Side-chain replacements in a minibinder against an ASCH domain-containing protein

The target is an ASCH domain-containing protein, possibly just one domain of it, and the binder is an 89-residue minibinder.

Target sequence: MTHVMKLQSSSFDKIKQGKKIIEVRLYDEKRRDIKIGDMIEFKRESEQTENVKAKVVGLLNYKTFTDLANDFSASYFGYPDKEDLLKSIFTFYTKEQEEKYTVLGIRIKLIT

Starting binder: MEEKYKEIYKKLLKKYPGLFQISVNKDKEPPSPEEIEAILEDYIEKGEPVIVVIFRSSKSKFSKEVAEALVDFAYKNSEKGISALIIQE

The site centres on a target strand running from Val57 to Tyr62, which pairs with the binder's third strand. The binder's third helix lies against target Asp71, Phe72, Tyr76, Arg107 and Lys109, while other binder residues gather around Ile36 in a target loop. All structures and binding effects here are predictions, not measurements.

Each round makes one replacement in the template, meaning the best design so far.

Q: Round 1 tries A67K in the third helix, where the alanine rests against target Asp71 and Phe72. How does lysine fare?

A: The variant is expected to be a much weaker binder. It has no reliably modelled position on the target. Lysine is probably too long for this spot, despite the acid nearby.

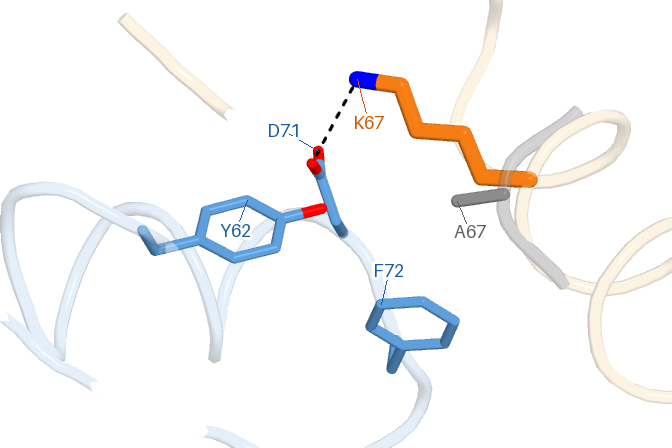
A67K near target Tyr62, Asp71 and Phe72, with the old side chain gray, the new one orange and target residues blue. The close-ups each come from a single predicted structure, whose polar contacts are dashed; the text follows the consensus of the predictions, so the two can differ.

Q: Binder Glu68, in the same helix, touches target Phe72 and Tyr76 and hydrogen bonds to both the backbone and side chain of Ser73. What does E68D do in round 2?

A: A far weaker binder is expected, and the arrangement of the complex becomes uncertain. Aspartate keeps the charge but is one carbon shorter, so it may not reach Ser73.

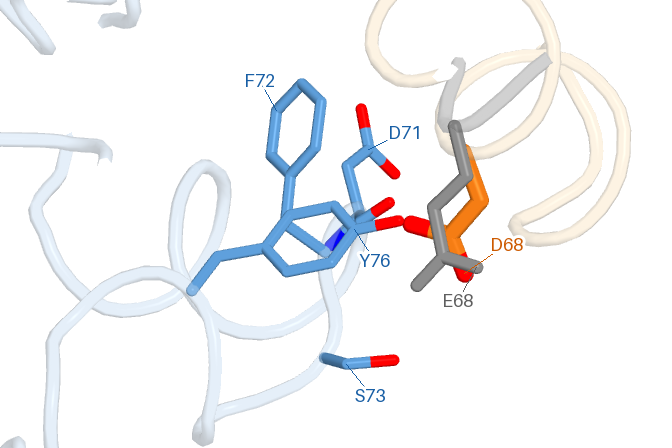
E68D beside target Phe72, Ser73 and Tyr76.

Q: Round 3 makes V71W a turn further along, where valine contacts target Phe72 and Arg107. What follows?

A: This design is expected to bind much more weakly. No dependable model of the complex emerges, plausibly because tryptophan's double ring cannot fit where valine sits.

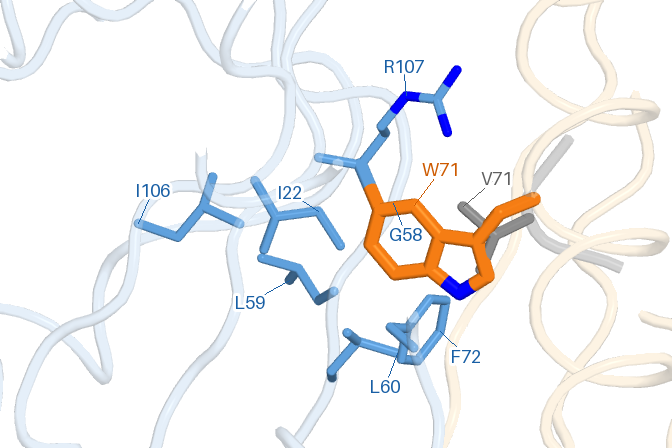
V71W among target Leu60, Phe72 and Arg107.

Q: Tyr75, also in the binder's third helix, lies against target Arg107 and Lys109. What comes of Y75K in round 4?

A: The expectation is a much weaker binder, which cannot be placed on the target with confidence. Trading an aromatic ring for a positive charge beside two basic residues likely costs packing and adds repulsion.

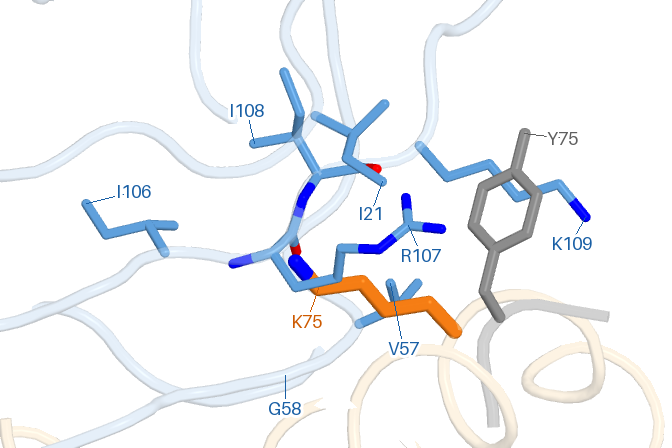
Y75K near target Arg107 and Lys109, with the variant overlaid on the earlier design's pose.

Q: Round 5 turns to the third strand with L85I, where leucine touches target Leu59. How does its isomer compare?

A: It is expected to make a much stronger binder, and L85I enters the template. Ile85 contacts target Ile36 instead, and binder Arg56 stops packing against target Tyr62 and Asp71. Side chains that branch next to the backbone favor strands, so isoleucine may steady the pairing with the target.

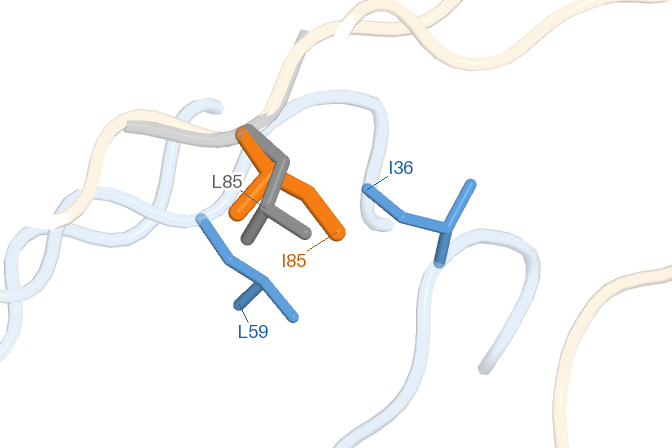
L85I with target Ile36 and Leu59.

Q: Phe62, in a binder loop, leans on target Asp71. What happens when F62Y adds a hydroxyl in round 6?

A: The result is expected to be a far weaker binder. Tyr62 keeps no consistent contact with the target, while binder Arg56 regains its packing. The hydroxyl may displace the loop, though the contacts hardly explain so large an effect.

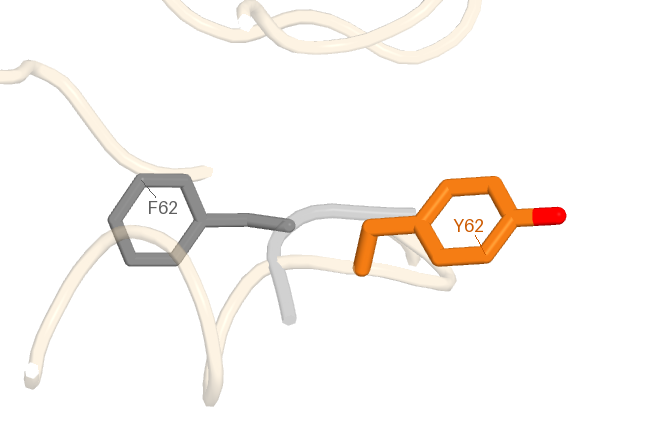
F62Y, with the old binder overlaid on the new pose and no target residue close enough to draw.

Q: Round 7 tests L13K in the first helix, where leucine has no lasting contact with the target. What is the effect?

A: Binding is expected to be about the same, and the template keeps leucine. Lys13 does not engage the target either, which probably explains the indifference.

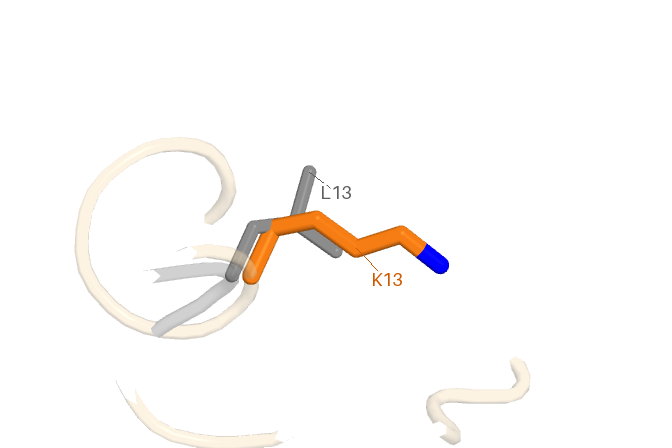
L13K, with no target residue nearby.

Q: Gln88, in the binder's third strand, pairs backbones with target Asn61, touches Tyr62 and Asp67, and hydrogen bonds to Asp67 and the Lys63 backbone. How does Q88K perform in round 8?

A: It is expected to give a much weaker binder. Lys88 keeps the pairing and forms a salt bridge with Asp67, but the Lys63 bond disappears, as does packing by binder Ile51 and Phe62. Glutamine's amide can both donate and accept hydrogen bonds, and a charge pair seems a poor substitute.

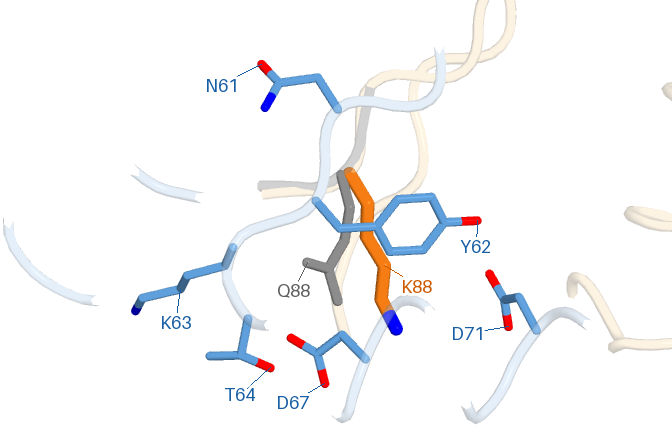
Q88K with target Asn61, Tyr62, Lys63 and Asp67.

Q: Round 9 applies E68D to the template that now carries Ile85. Glutamate still contacts target Phe72 and Tyr76 and bonds to Ser73. What happens in this setting?

A: Once more a far weaker binder is expected, with no trustworthy placement. The altered strand apparently cannot make up for the shorter side chain.

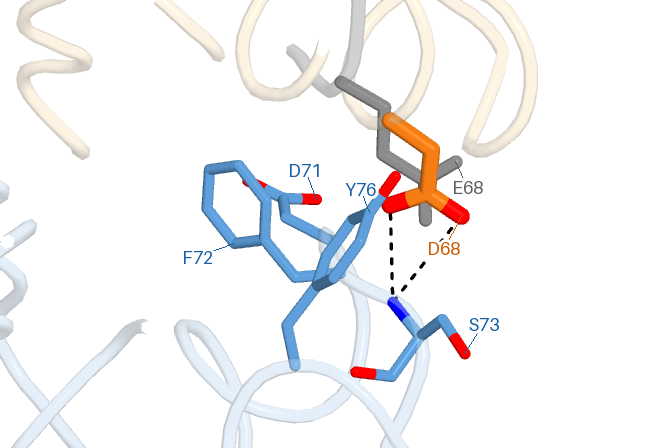
E68D near target Asp71, Phe72, Ser73 and Tyr76.

Q: Lys64, in the binder's third helix, lies along target Asp71, Phe72 and Ser73. What does reversing its charge with K64E do in round 10?

A: Much weaker binding is expected. Glu64 still touches Asp71 and Phe72, and adds a hydrogen bond to the Ser73 backbone and a salt bridge to target Lys82. Binder Arg56 also regains target Tyr62. Repulsion from Asp71 may outweigh these gains.

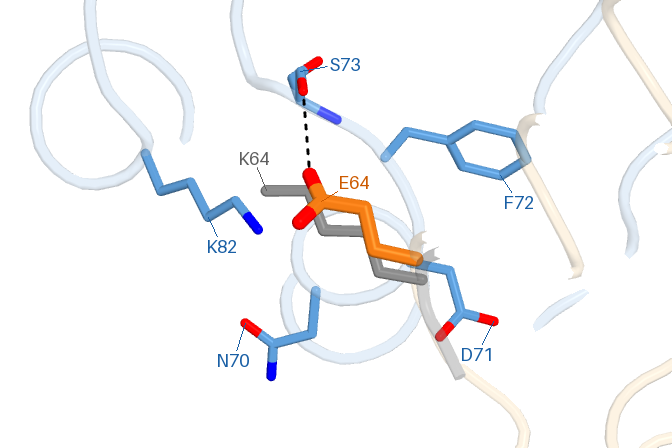
K64E with target Asp71, Phe72, Ser73 and Lys82.

Q: Round 11 makes A67L, at the helical alanine facing target Asp71 and Phe72. How does leucine do?

A: This variant is expected to be a weaker binder. Leu67 touches the same residues, but binder Phe62 leaves Asp71. Taken with the lysine result, this suggests there is little spare room here.

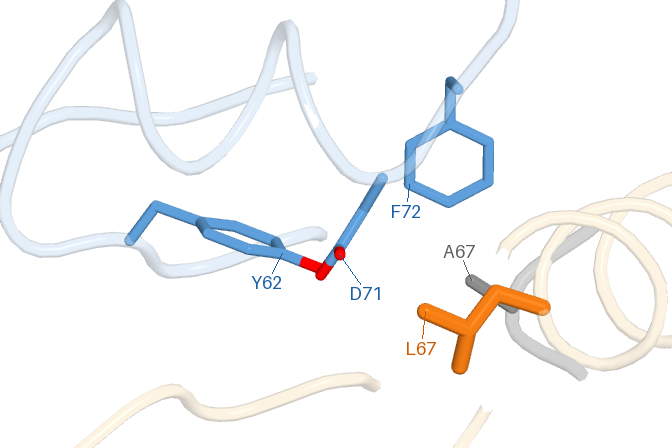
A67L beside target Tyr62, Asp71 and Phe72.

Q: Glu89, at the binder's C-terminus, only grazes target Lys63. What does E89D bring in round 12?

A: A stronger binder is expected, so the template takes on E89D. Asp89 makes equally marginal contact with Lys63, leaving the gain unexplained.

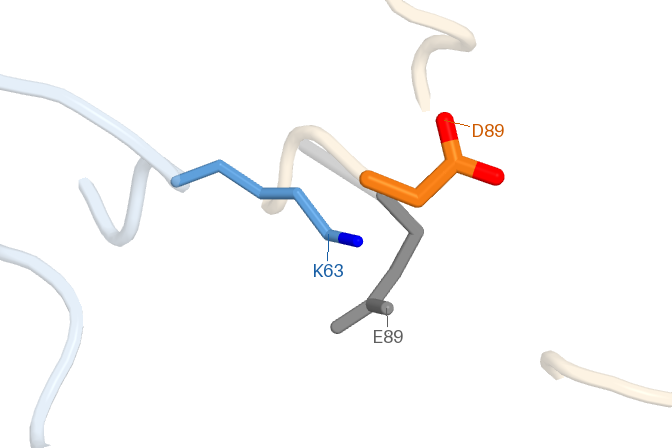
E89D next to target Lys63.

Q: Round 13 introduces P30G in a binder loop, where proline has no regular target partner. How does glycine compare?

A: The design is expected to be a stronger binder, and P30G is carried forward. Gly30 has no partner either, and binder Phe62 loses its contact with target Asp71, which suggests that contact is dispensable. A more flexible loop might relieve strain, but the interface offers no clear reason.

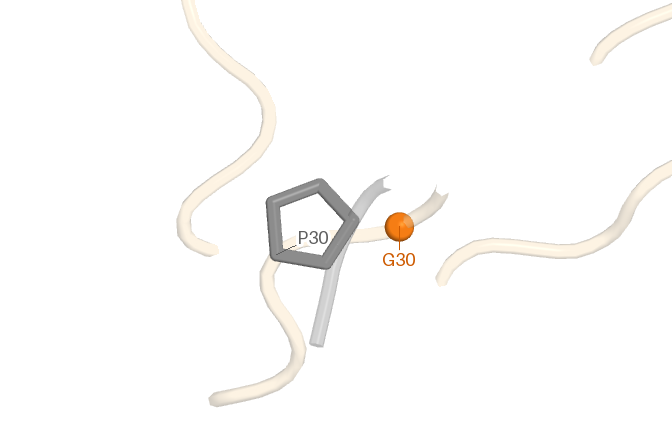
P30G, with no target residue within drawing range.

Q: Round 14 puts leucine back in the third strand with I85L, where isoleucine touches target Ile36. What is the outcome on the current template?

A: The reversal is expected to yield a weaker binder. Leu85 reaches both Ile36 and Leu59 of the target, and binder Lys15 and Phe62 pick up target Lys35 and Asp71, respectively. Isoleucine's advantage therefore seems to lie in its shape or strand preference, since leucine can touch Ile36 too.

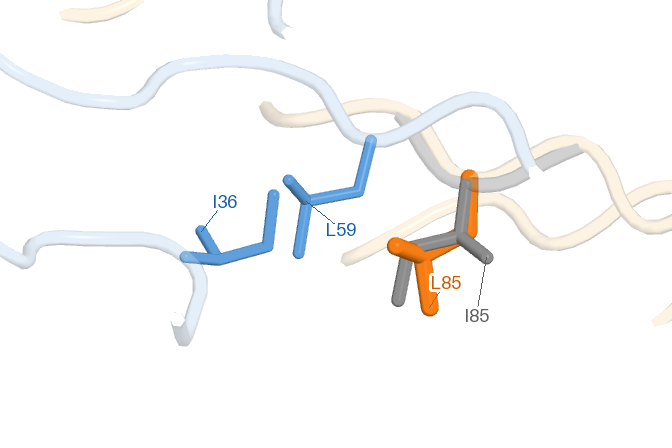
I85L with target Ile36 and Leu59.

Q: Glu48 sits in a binder loop without any persistent target contact. What does E48I do in round 15?

A: It is expected to weaken binding. Ile48 also stays off the target, while binder Phe62 returns to target Asp71. The contacts give no explanation, though a hydrophobic residue may suit this loop less than a charged one.

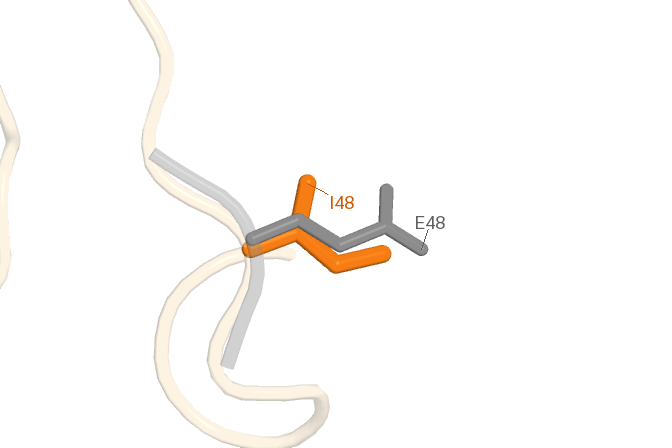
E48I, with no target residue close by.

Q: Round 16 tries Q88Y, at the strand glutamine that touches target Tyr62 and bonds to Asn61, Lys63 and Asp67. How does tyrosine fare?

A: A much weaker binder is expected. Tyr88 retains the bonds to Asn61 and Asp67 and lies against Tyr62 and Lys63, but no longer bonds to the Lys63 backbone. Lysine loses that same bond, which points to it as a likely reason for glutamine's advantage.

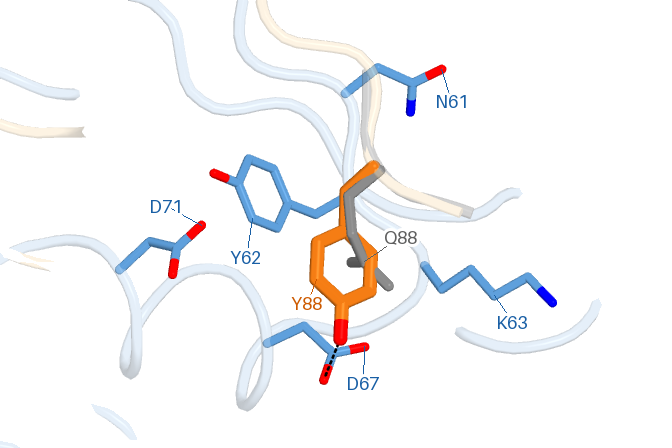
Q88Y with target Asn61, Tyr62, Lys63 and Asp67.

Q: In round 17, Y75P replaces the third-helix tyrosine that rests on target Arg107 and Lys109. What results?

A: The proline variant is expected to be a weaker binder. Pro75 touches Arg107 and its backbone bonds to Lys109, while binder Val71 gains contacts with target Leu60 and Tyr76 and a backbone hydrogen bond to Arg107. These probably fail to offset the missing ring and proline's tendency to distort helices.

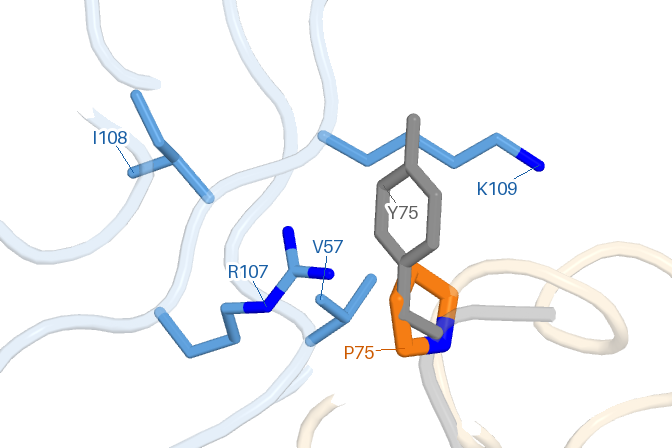
Y75P near target Val57, Arg107 and Lys109.

Q: Ile51, in the binder's second strand, meets target Ile36. What does I51F do in round 18?

A: The expected result is a far weaker binder. Phe51 still meets Ile36, and binder Lys15 and Phe62 gain contacts. However, binder Tyr16 leaves target Lys35, and binder Ala84 loses its backbone bond to target Val57. The larger ring may pry open that end of the strand pairing.

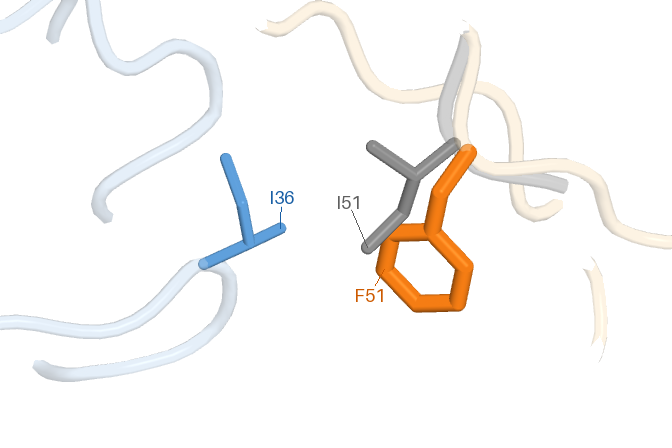
I51F beside target Ile36.

The best design overall carries L85I+E89D+P30G and is expected to be a much stronger binder than the starting one, with a confidently modelled interface.

Final binder: MEEKYKEIYKKLLKKYPGLFQISVNKDKEGPSPEEIEAILEDYIEKGEPVIVVIFRSSKSKFSKEVAEALVDFAYKNSEKGISAIIIQD

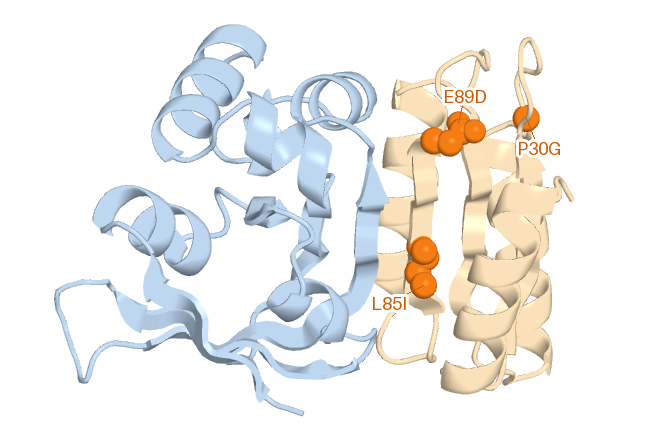
The final complex, with the target pale blue, the binder pale orange and the side chains of L85I+E89D+P30G as orange spheres.

Against this target, the predictions favor a binder strand whose backbone, at Ala84, Ile86 and Gln88, pairs with target Val57, Leu59 and Asn61. They prefer isoleucine to leucine at position 85, and glutamine at 88, where it bonds to both target Asp67 and the Lys63 backbone. Binder Tyr16, Ile51 and Ile85 give target Ile36 hydrophobic cover, with an aliphatic side chain preferred to a ring at 51.

Along the binder's helix, they favor lysine at 64 near target Asp71, compact Ala67 and Val71 against target Phe72, glutamate's reach from 68 to target Ser73, and tyrosine at 75 across target Arg107 and Lys109. Binder Asp72 and Glu79 add polar links to target Tyr76 and Lys109, though neither is varied. Outside this core, the binder does better with Gly30, Glu48, Phe62 and Asp89, for reasons the contacts leave unclear.

The predictions argue against extra bulk at 51, 67 or 71, an acid at 64, a shorter acid at 68, loss of the ring at 75, and trading the amide at 88 for a salt bridge or more packing.